Biochemist: The target is an RNA polymerase sigma-70 domain-containing protein from Lachnoclostridium sp. An138: MDIKMESFEKEELKDVLIIKNDSKEVADDTYFQEVVLEYINNKMDNIEKSIIKYRYGLCGQKMTQREVSNVLGVPCSYIDRVEKRALIKMQNYFDNKVGGI

The starting nanobody, numbered sequentially, is: QVQLQESGGGLVQAGGSLRLSCAASGSTSNIILSGWYRQAPGKEREQVAGITKTGLTDYADSVKGRFTISRDNDTVYLQMNSLKPEDTAVYYCAADVFRYDPNDGVEDYWGQGTQVTVSS

The predicted pose of the binder on its target:
């Protein structure tokens, strides 16, 4: 499932990801969204992508961690752990892209 | 473990239909996510459709309205209607299996792939 730019424009995920200020010229919303969507669509494994997609409503209604836990049949603690690591990975990916233009 | 066997690929004219099947065998009770993926030459593999253990479905925008994923017991289907030449690809079935205790984790399993070719 590819997550599209329109779905990503939901502000909540953008607000969760912290952008470092080292290169203001490349930190506009469009570039940020392109880099993060590239990571989500092409670099995340299937379960990470599904968790992020459901949690942040990137292809539908936003779900709580409990709702995603019920839908996938996995513990909330697993959902929480995977989500936190996925957000860190996305931020690191963005920071490396910005730093290595 | 889990073994996946795909079937139903082939050659079809544009506008036609195909139904892909993916039979799962082995320790299938912990499959939490099943899906169909495709890879065209020179492109990265992309997810086409997914279905969760509870039956929630998702589709790529490029196939929404034309393709339908479904599950009957341990077999996952992809009904492909209104096929276009750009749907030509190798289609892969995949399943994600959750392992409980002591270290919760997910392992993915893949089928061998089946060629779908849509001629104009």
């Amino acid at each position: 499932m590819d997550i599209k730019m329109e779905s990503f424009e939901k502000e909540e995920l953008k607000d969760v990801l912290i952008i470092k200020n080292d290169s203001k010229e490349v930190a506009d919303d469009t570039y940020f969204q392109e880099v993060v969507l590239e990571y989500i669509n092409n670099k995340m494994d299937n379960i990470e992508k599904s968790i992020i997609k459901y949690r942040y409503g990137l292809c539908g209604q936003k779900m709580t961690q409990r709702e995603v836990s019920n839908v996938l049949g996995v513990p909330c603690s697993y959902i929480d752990r995977v989500e936190k690591r996925a957000l860190i990975k996305m931020q690191n990916y963005f920071d490396n892209k910005v730093g290595g233009i | 473990q889990v073994q996946l066997q795909e079937s139903g690929g082939g050659l079809v004219q544009a506008g036609g239909s195909l139904r892909l099947s993916c039979a799962a065998s082995g320790s299938t009770s912990n499959i939490i996510l099943s899906g169909w993926y495709r890879q065209a030459p020179g492109k990265e593999r992309e997810q086409v459709a997914g279905i969760t253990k509870t039956g929630l479905t998702d589709y790529a925008d490029s196939v929404k309205g034309r393709f339908t994923i479904s599950r009957d017991n341990d077999t996952v289907y992809l009904q492909m209607n209104s096929l276009k030449p750009e749907d030509t690809a190798v289609y892969y079935c995949a399943a994600d299996v959750f392992r409980y205790d002591p270290n919760d984790g997910v392992e993915d399993y893949w089928g061998q792939g089946t060629q779908v070719t849509v001629s104009s």

Structural biologist: All structures and binding effects here are model predictions, and experiments might show something different.

Biochemist: Is changing the binder's lysine 53 to isoleucine, phenylalanine 98 to methionine and aspartate 104 to methionine predicted to help or harm?

Structural biologist: To harm, greatly. In the current lead, CDR3's Phe98 rests against target Val74, Pro75 and Tyr78, while Asp104 meets Tyr78 and makes a backbone hydrogen bond to Arg81. Binder Lys53 contributes little contact. The candidate cannot be placed reliably, but flexible methionine may substitute poorly for that ring.

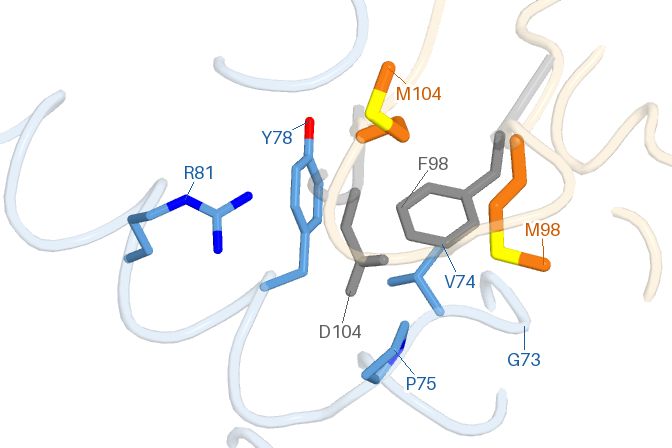
Phenylalanine 98 and aspartate 104 to methionine, overlaid on the earlier pose near target Tyr78 and Arg81, with old side chains gray, new ones orange and target residues blue. In every panel, a dashed line is a polar contact in that particular model; a bond that most other predictions lack is treated as absent in the text.

Biochemist: What would you anticipate from threonine 52 to asparagine, leucine 56 to serine and tyrosine 100 to methionine?

Structural biologist: A decline in predicted binding. CDR2's Thr52 and Leu56 cover target Tyr54 and Val71, and Tyr100 touches target Pro75. The new pose is uncertain; the more polar CDR2 replacements may suit that greasy surface less.

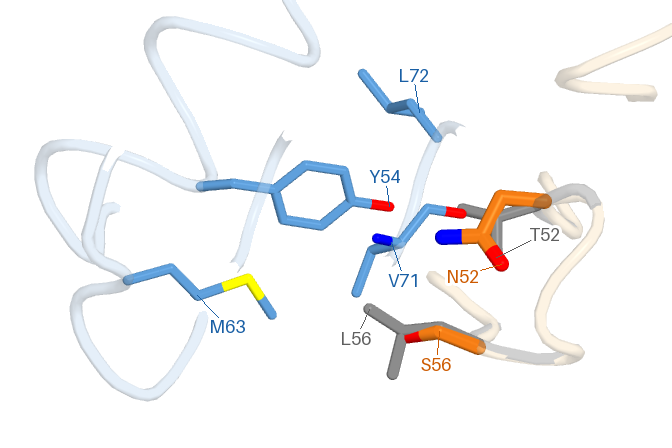
Threonine 52 to asparagine and leucine 56 to serine, overlaid on the earlier pose near target Tyr54 and Val71.

Biochemist: True or false: with isoleucine 32 to valine, threonine 52 to valine, aspartate 58 to glutamate and aspartate 96 to asparagine, predicted binding weakens.

Structural biologist: True, sharply, and no dependable pose emerges. CDR1's Ile32 contacts target Leu72 and Val74, and Asp58 forms a salt bridge with target Lys53. Glutamate keeps the charge but reaches farther, possibly upsetting that pairing.

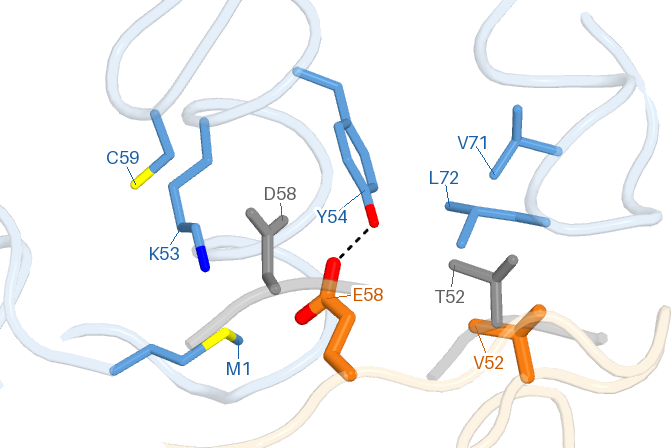
Aspartate 58 to glutamate and threonine 52 to valine, near target Lys53, Tyr54 and Val71.

Biochemist: Do threonine 54 to valine, aspartate 104 to serine and valine 106 to glycine help or hurt?

Structural biologist: They hurt, by prediction. Binder Thr54 hydrogen-bonds to the target's Val71 backbone, and Val106 sits against target Ile47 and Tyr78. Placement becomes unclear, but valine lacks threonine's hydroxyl and glycine offers no side chain, so either could matter.

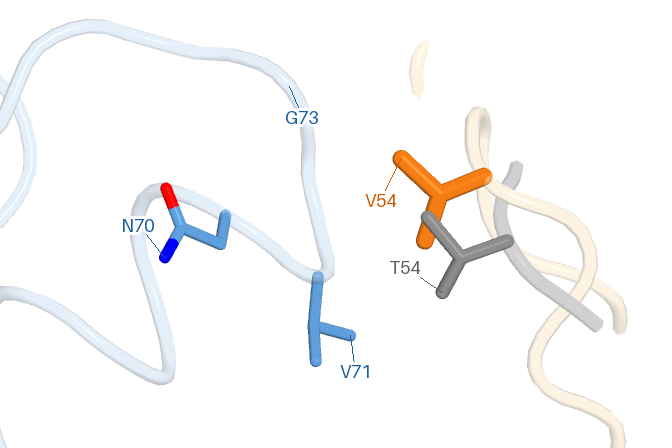
Threonine 54 to valine, beside target Asn70, Val71 and Gly73.

Biochemist: What do you expect from isoleucine 32 to valine, threonine 52 to tyrosine, leucine 56 to arginine and tyrosine 59 to serine?

Structural biologist: Essentially unchanged predicted binding, in a different pose. Val32 now meets target Val71 and Leu72, and Tyr52 reaches Met63. Arg56 trades leucine's nonpolar contacts for a salt bridge to target Glu67 and a hydrogen bond to the Lys62 backbone. These may offset the losses, but the current lead stays.

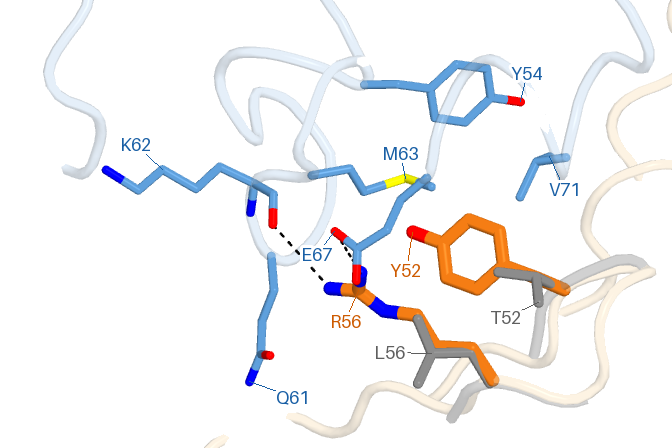
Threonine 52 to tyrosine and leucine 56 to arginine near target Met63 and Glu67, with the old binder overlaid on the new pose.

Biochemist: True or false: phenylalanine 98 to isoleucine, tyrosine 100 to phenylalanine and valine 106 to tyrosine weaken modelled binding.

Structural biologist: True. With the pose unresolved, I can only infer that isoleucine covers target Pro75 and Tyr78 less well than a flat ring, or that tyrosine crowds the space beside target Ile47.

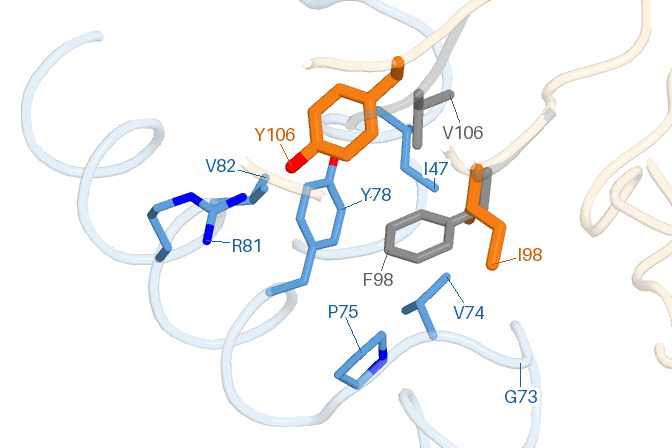
Valine 106 to tyrosine and phenylalanine 98 to isoleucine, overlaid on the earlier pose near target Ile47, Pro75 and Tyr78.

Biochemist: Are isoleucine 32 to leucine, threonine 52 to isoleucine, threonine 54 to valine and leucine 56 to threonine helpful or harmful?

Structural biologist: Very harmful, the predictions say, leaving no trustworthy arrangement. All four original residues surround target Val71 and Leu72. That patch is nonpolar, but its backbone still offers hydrogen bonds, so removing both threonine hydroxyls may be costly.

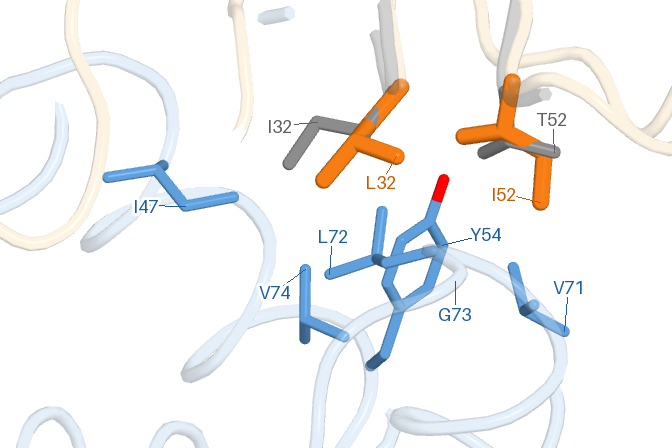
Isoleucine 32 to leucine and threonine 52 to isoleucine, overlaid on the earlier pose near target Val71, Leu72 and Val74.

Biochemist: What follows from threonine 52 to tryptophan, threonine 54 to methionine and leucine 56 to valine?

Structural biologist: Weaker computed binding, without a settled pose. Methionine cannot reproduce threonine's hydroxyl bond to target Val71. Tryptophan might crowd the site, though the earlier tyrosine suggests bulk can fit if the binder repositions.

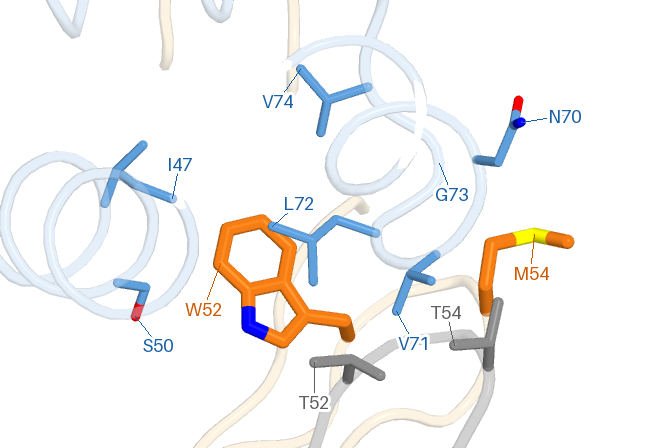
Threonine 52 to tryptophan and threonine 54 to methionine, near target Val71 and Leu72.

Biochemist: True or false: leucine 56 to isoleucine, aspartate 58 to tyrosine, aspartate 96 to threonine and phenylalanine 98 to isoleucine lower predicted affinity.

Structural biologist: True, by a wide margin. The candidate's position is doubtful, but it lacks both the charge that pairs with target Lys53 and the ring against target Pro75. Either loss could contribute.

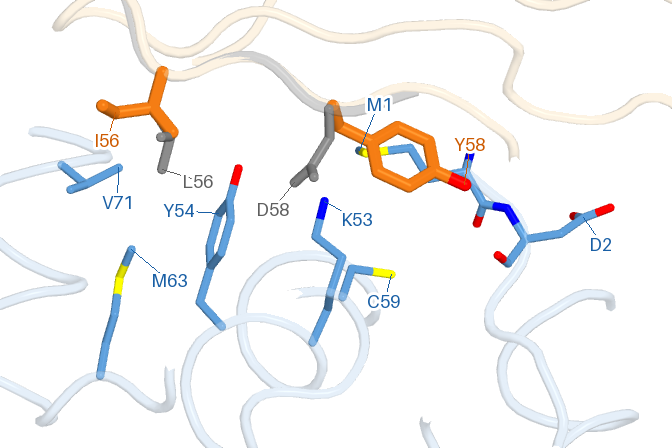
Aspartate 58 to tyrosine and leucine 56 to isoleucine, overlaid on the earlier pose near target Lys53 and Tyr54.

Biochemist: Do threonine 54 to tyrosine, tyrosine 59 to leucine and valine 106 to isoleucine help or harm?

Structural biologist: They do major predicted harm, and the docking is uncertain. Binder Tyr59 has no persistent contact to lose. Tyrosine at 54 retains a hydroxyl, but probably holds it too far out for the target's Val71 backbone.

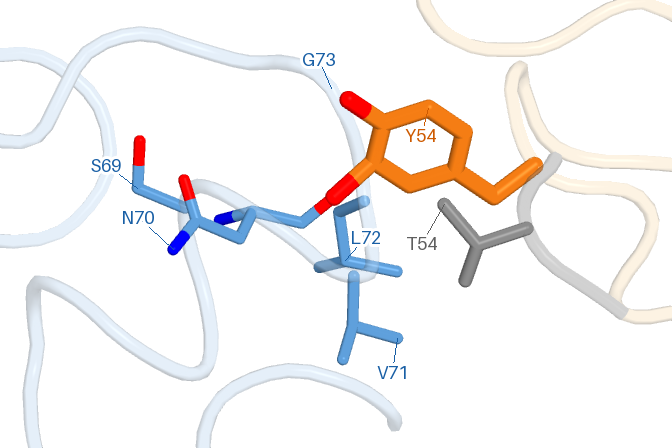
Threonine 54 to tyrosine, beside target Asn70, Val71 and Leu72.

Biochemist: What would you anticipate from lysine 53 to tyrosine, threonine 54 to serine, aspartate 58 to tyrosine and aspartate 96 to threonine?

Structural biologist: A steep predicted decline, with no clear placement. Serine could keep the hydrogen bond to target Val71, but lacks threonine's methyl group, and Tyr58 again cannot form the salt bridge. Neither effect is isolated.

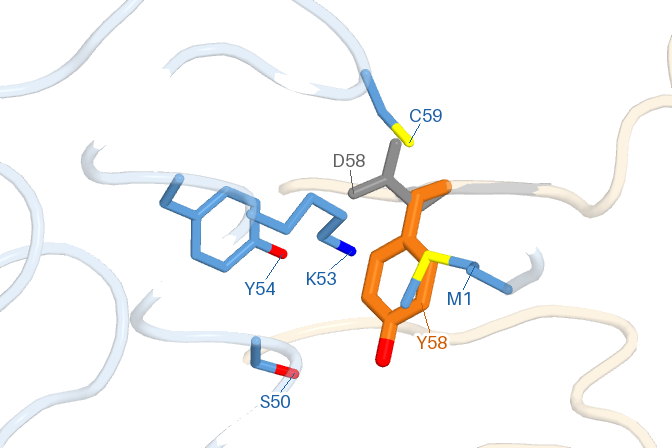
Aspartate 58 to tyrosine, overlaid on the earlier pose near target Met1, Lys53 and Tyr54.

Biochemist: True or false: threonine 54 to glycine, leucine 56 to isoleucine and proline 102 to glycine reduce expected binding.

Structural biologist: True. Gly54 removes the side chain that meets target Val71. Binder Pro102 makes no lasting contact, but glycine there may loosen CDR3. Without a credible pose, both explanations are tentative.

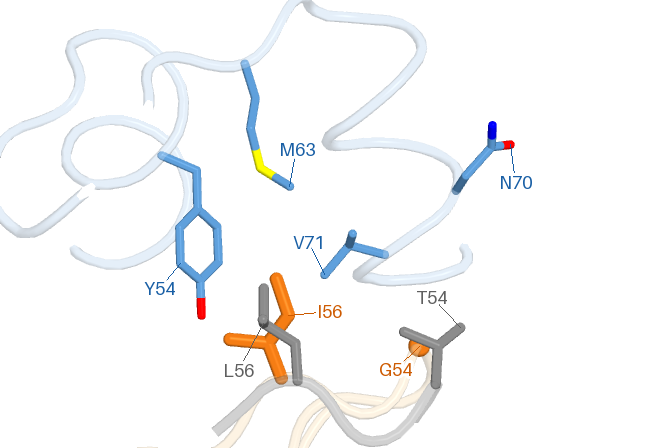
Leucine 56 to isoleucine and threonine 54 to glycine, near target Tyr54 and Val71.

Biochemist: Are glycine 105 to tyrosine, valine 106 to serine and aspartate 108 to glutamate harmful or helpful?

Structural biologist: Very helpful in the predictions, so this becomes the current lead. Gly105 only grazes target Tyr78, whereas Tyr105 hydrogen-bonds to Glu48 and lies against Val82 and Arg85. Ser106 keeps target Ile47 but loses Tyr78. Glu108, perhaps through its extra length, gains a hydrogen bond to target Asn46. Binder Thr52 and Asp96 also gain hydrogen bonds, so no single mutation gets the credit.

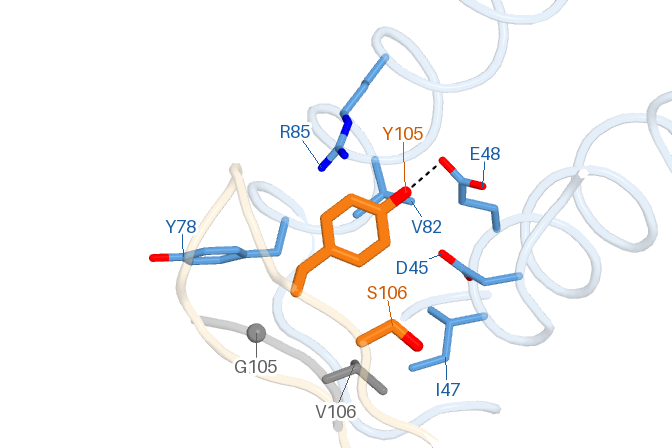
Glycine 105 to tyrosine and valine 106 to serine, near target Ile47, Glu48, Val82 and Arg85.

Biochemist: What do you expect from tyrosine 59 to phenylalanine, asparagine 103 to tyrosine, aspartate 104 to glutamate and tyrosine 105 to histidine?

Structural biologist: A predicted improvement, and all four carry forward. The pose shifts: Glu104 makes a backbone hydrogen bond to target Arg81, binder Gln47 bonds to target Lys53, and binder Glu44 meets target Asn42. Yet His105 gives up tyrosine's contacts, and Phe59 and Tyr103 make no steady ones, so the contacts only partly explain the gain.

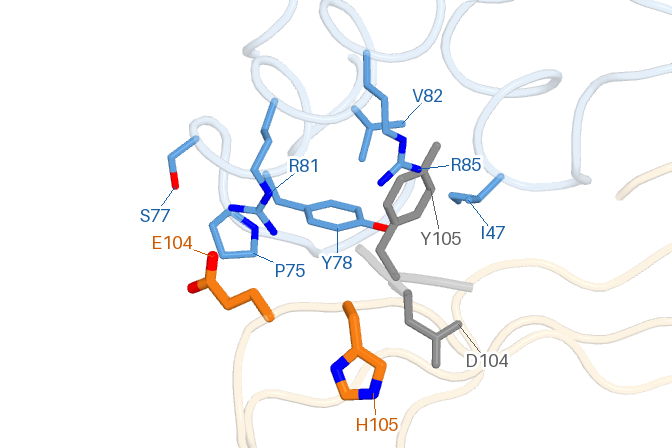
Tyrosine 105 to histidine and aspartate 104 to glutamate, near target Tyr78, Arg81 and Arg85.

Biochemist: True or false: phenylalanine 59 to tyrosine, aspartate 96 to asparagine, glutamate 104 to arginine and histidine 105 to tyrosine weaken predicted binding.

Structural biologist: True, severely. Tyr105 gains contacts with target Tyr78, Arg81, Val82 and Arg85, but Arg104 loses the backbone bond, and framework contacts with target Asn42 and Asn46 thin out. A positive charge near those target arginines may be repelled.

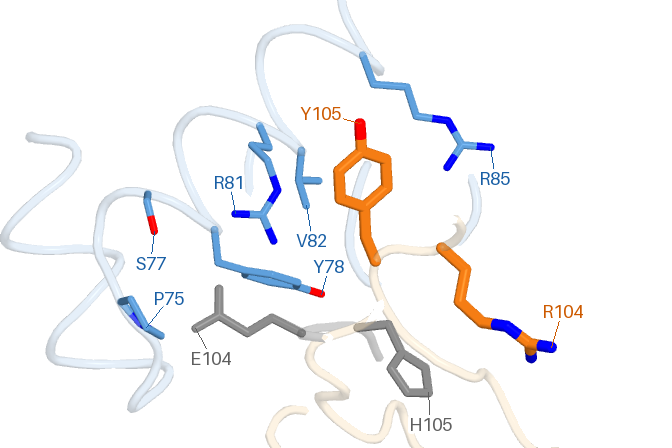
Histidine 105 to tyrosine and glutamate 104 to arginine, near target Tyr78, Arg81 and Arg85.

Biochemist: Do leucine 33 to tyrosine, threonine 54 to glutamine and leucine 56 to glycine help or hurt?

Structural biologist: They hurt predicted binding badly, and no convincing pose remains. Leu33 nestles against target Asn46, Ile47 and Ser50, where tyrosine may be too large. Glutamine may overshoot target Val71, and glycine abandons leucine's cover of target Tyr54 and Met63.

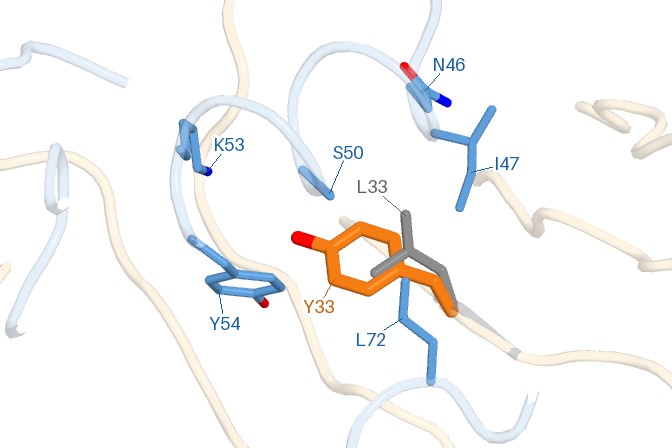
Leucine 33 to tyrosine, overlaid on the earlier pose near target Asn46, Ile47 and Ser50.

Biochemist: Which design comes out best?

Structural biologist: The one carrying Phe59, Tyr103, Glu104, His105, Ser106 and Glu108. Its predicted binding is far better than the start's, with moderate confidence in the interface: QVQLQESGGGLVQAGGSLRLSCAASGSTSNIILSGWYRQAPGKEREQVAGITKTGLTDFADSVKGRFTISRDNDTVYLQMNSLKPEDTAVYYCAADVFRYDPYEHSEEYWGQGTQVTVSS

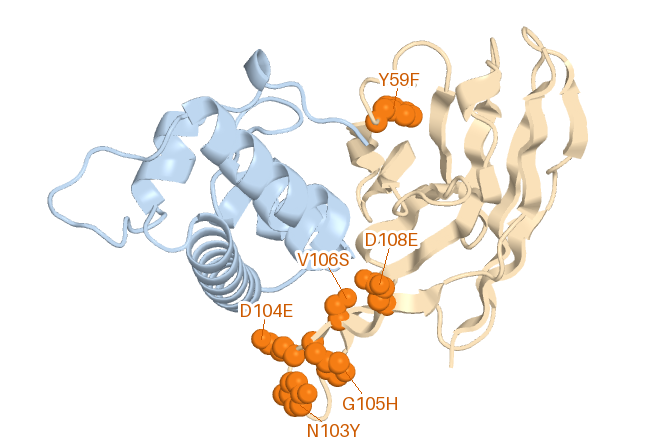
The final complex, with target pale blue, binder pale orange and side chains differing from the start as orange spheres.

Biochemist: What does this target want from a binder?

Structural biologist: The predictions favor nonpolar cover with well-placed polar groups, though the mutations come in sets, so individual preferences remain inferences. Binder Ile32, Leu33, Leu56 and aromatic Phe98 cover the target's hydrophobic surfaces. Short, hydroxyl-bearing Thr52 and Thr54 bond to the target's Val71 backbone. Asp58 pairs with target Lys53, Tyr37 and Glu108 bond to target Asn46, and an acidic residue at 104 seems to suit the area around target Arg81.

The predictions argue against replacing binder Thr54, Asp58 or Phe98, or putting positive charge at 104. Extra contacts alone, such as Tyr105's, do not guarantee a better design.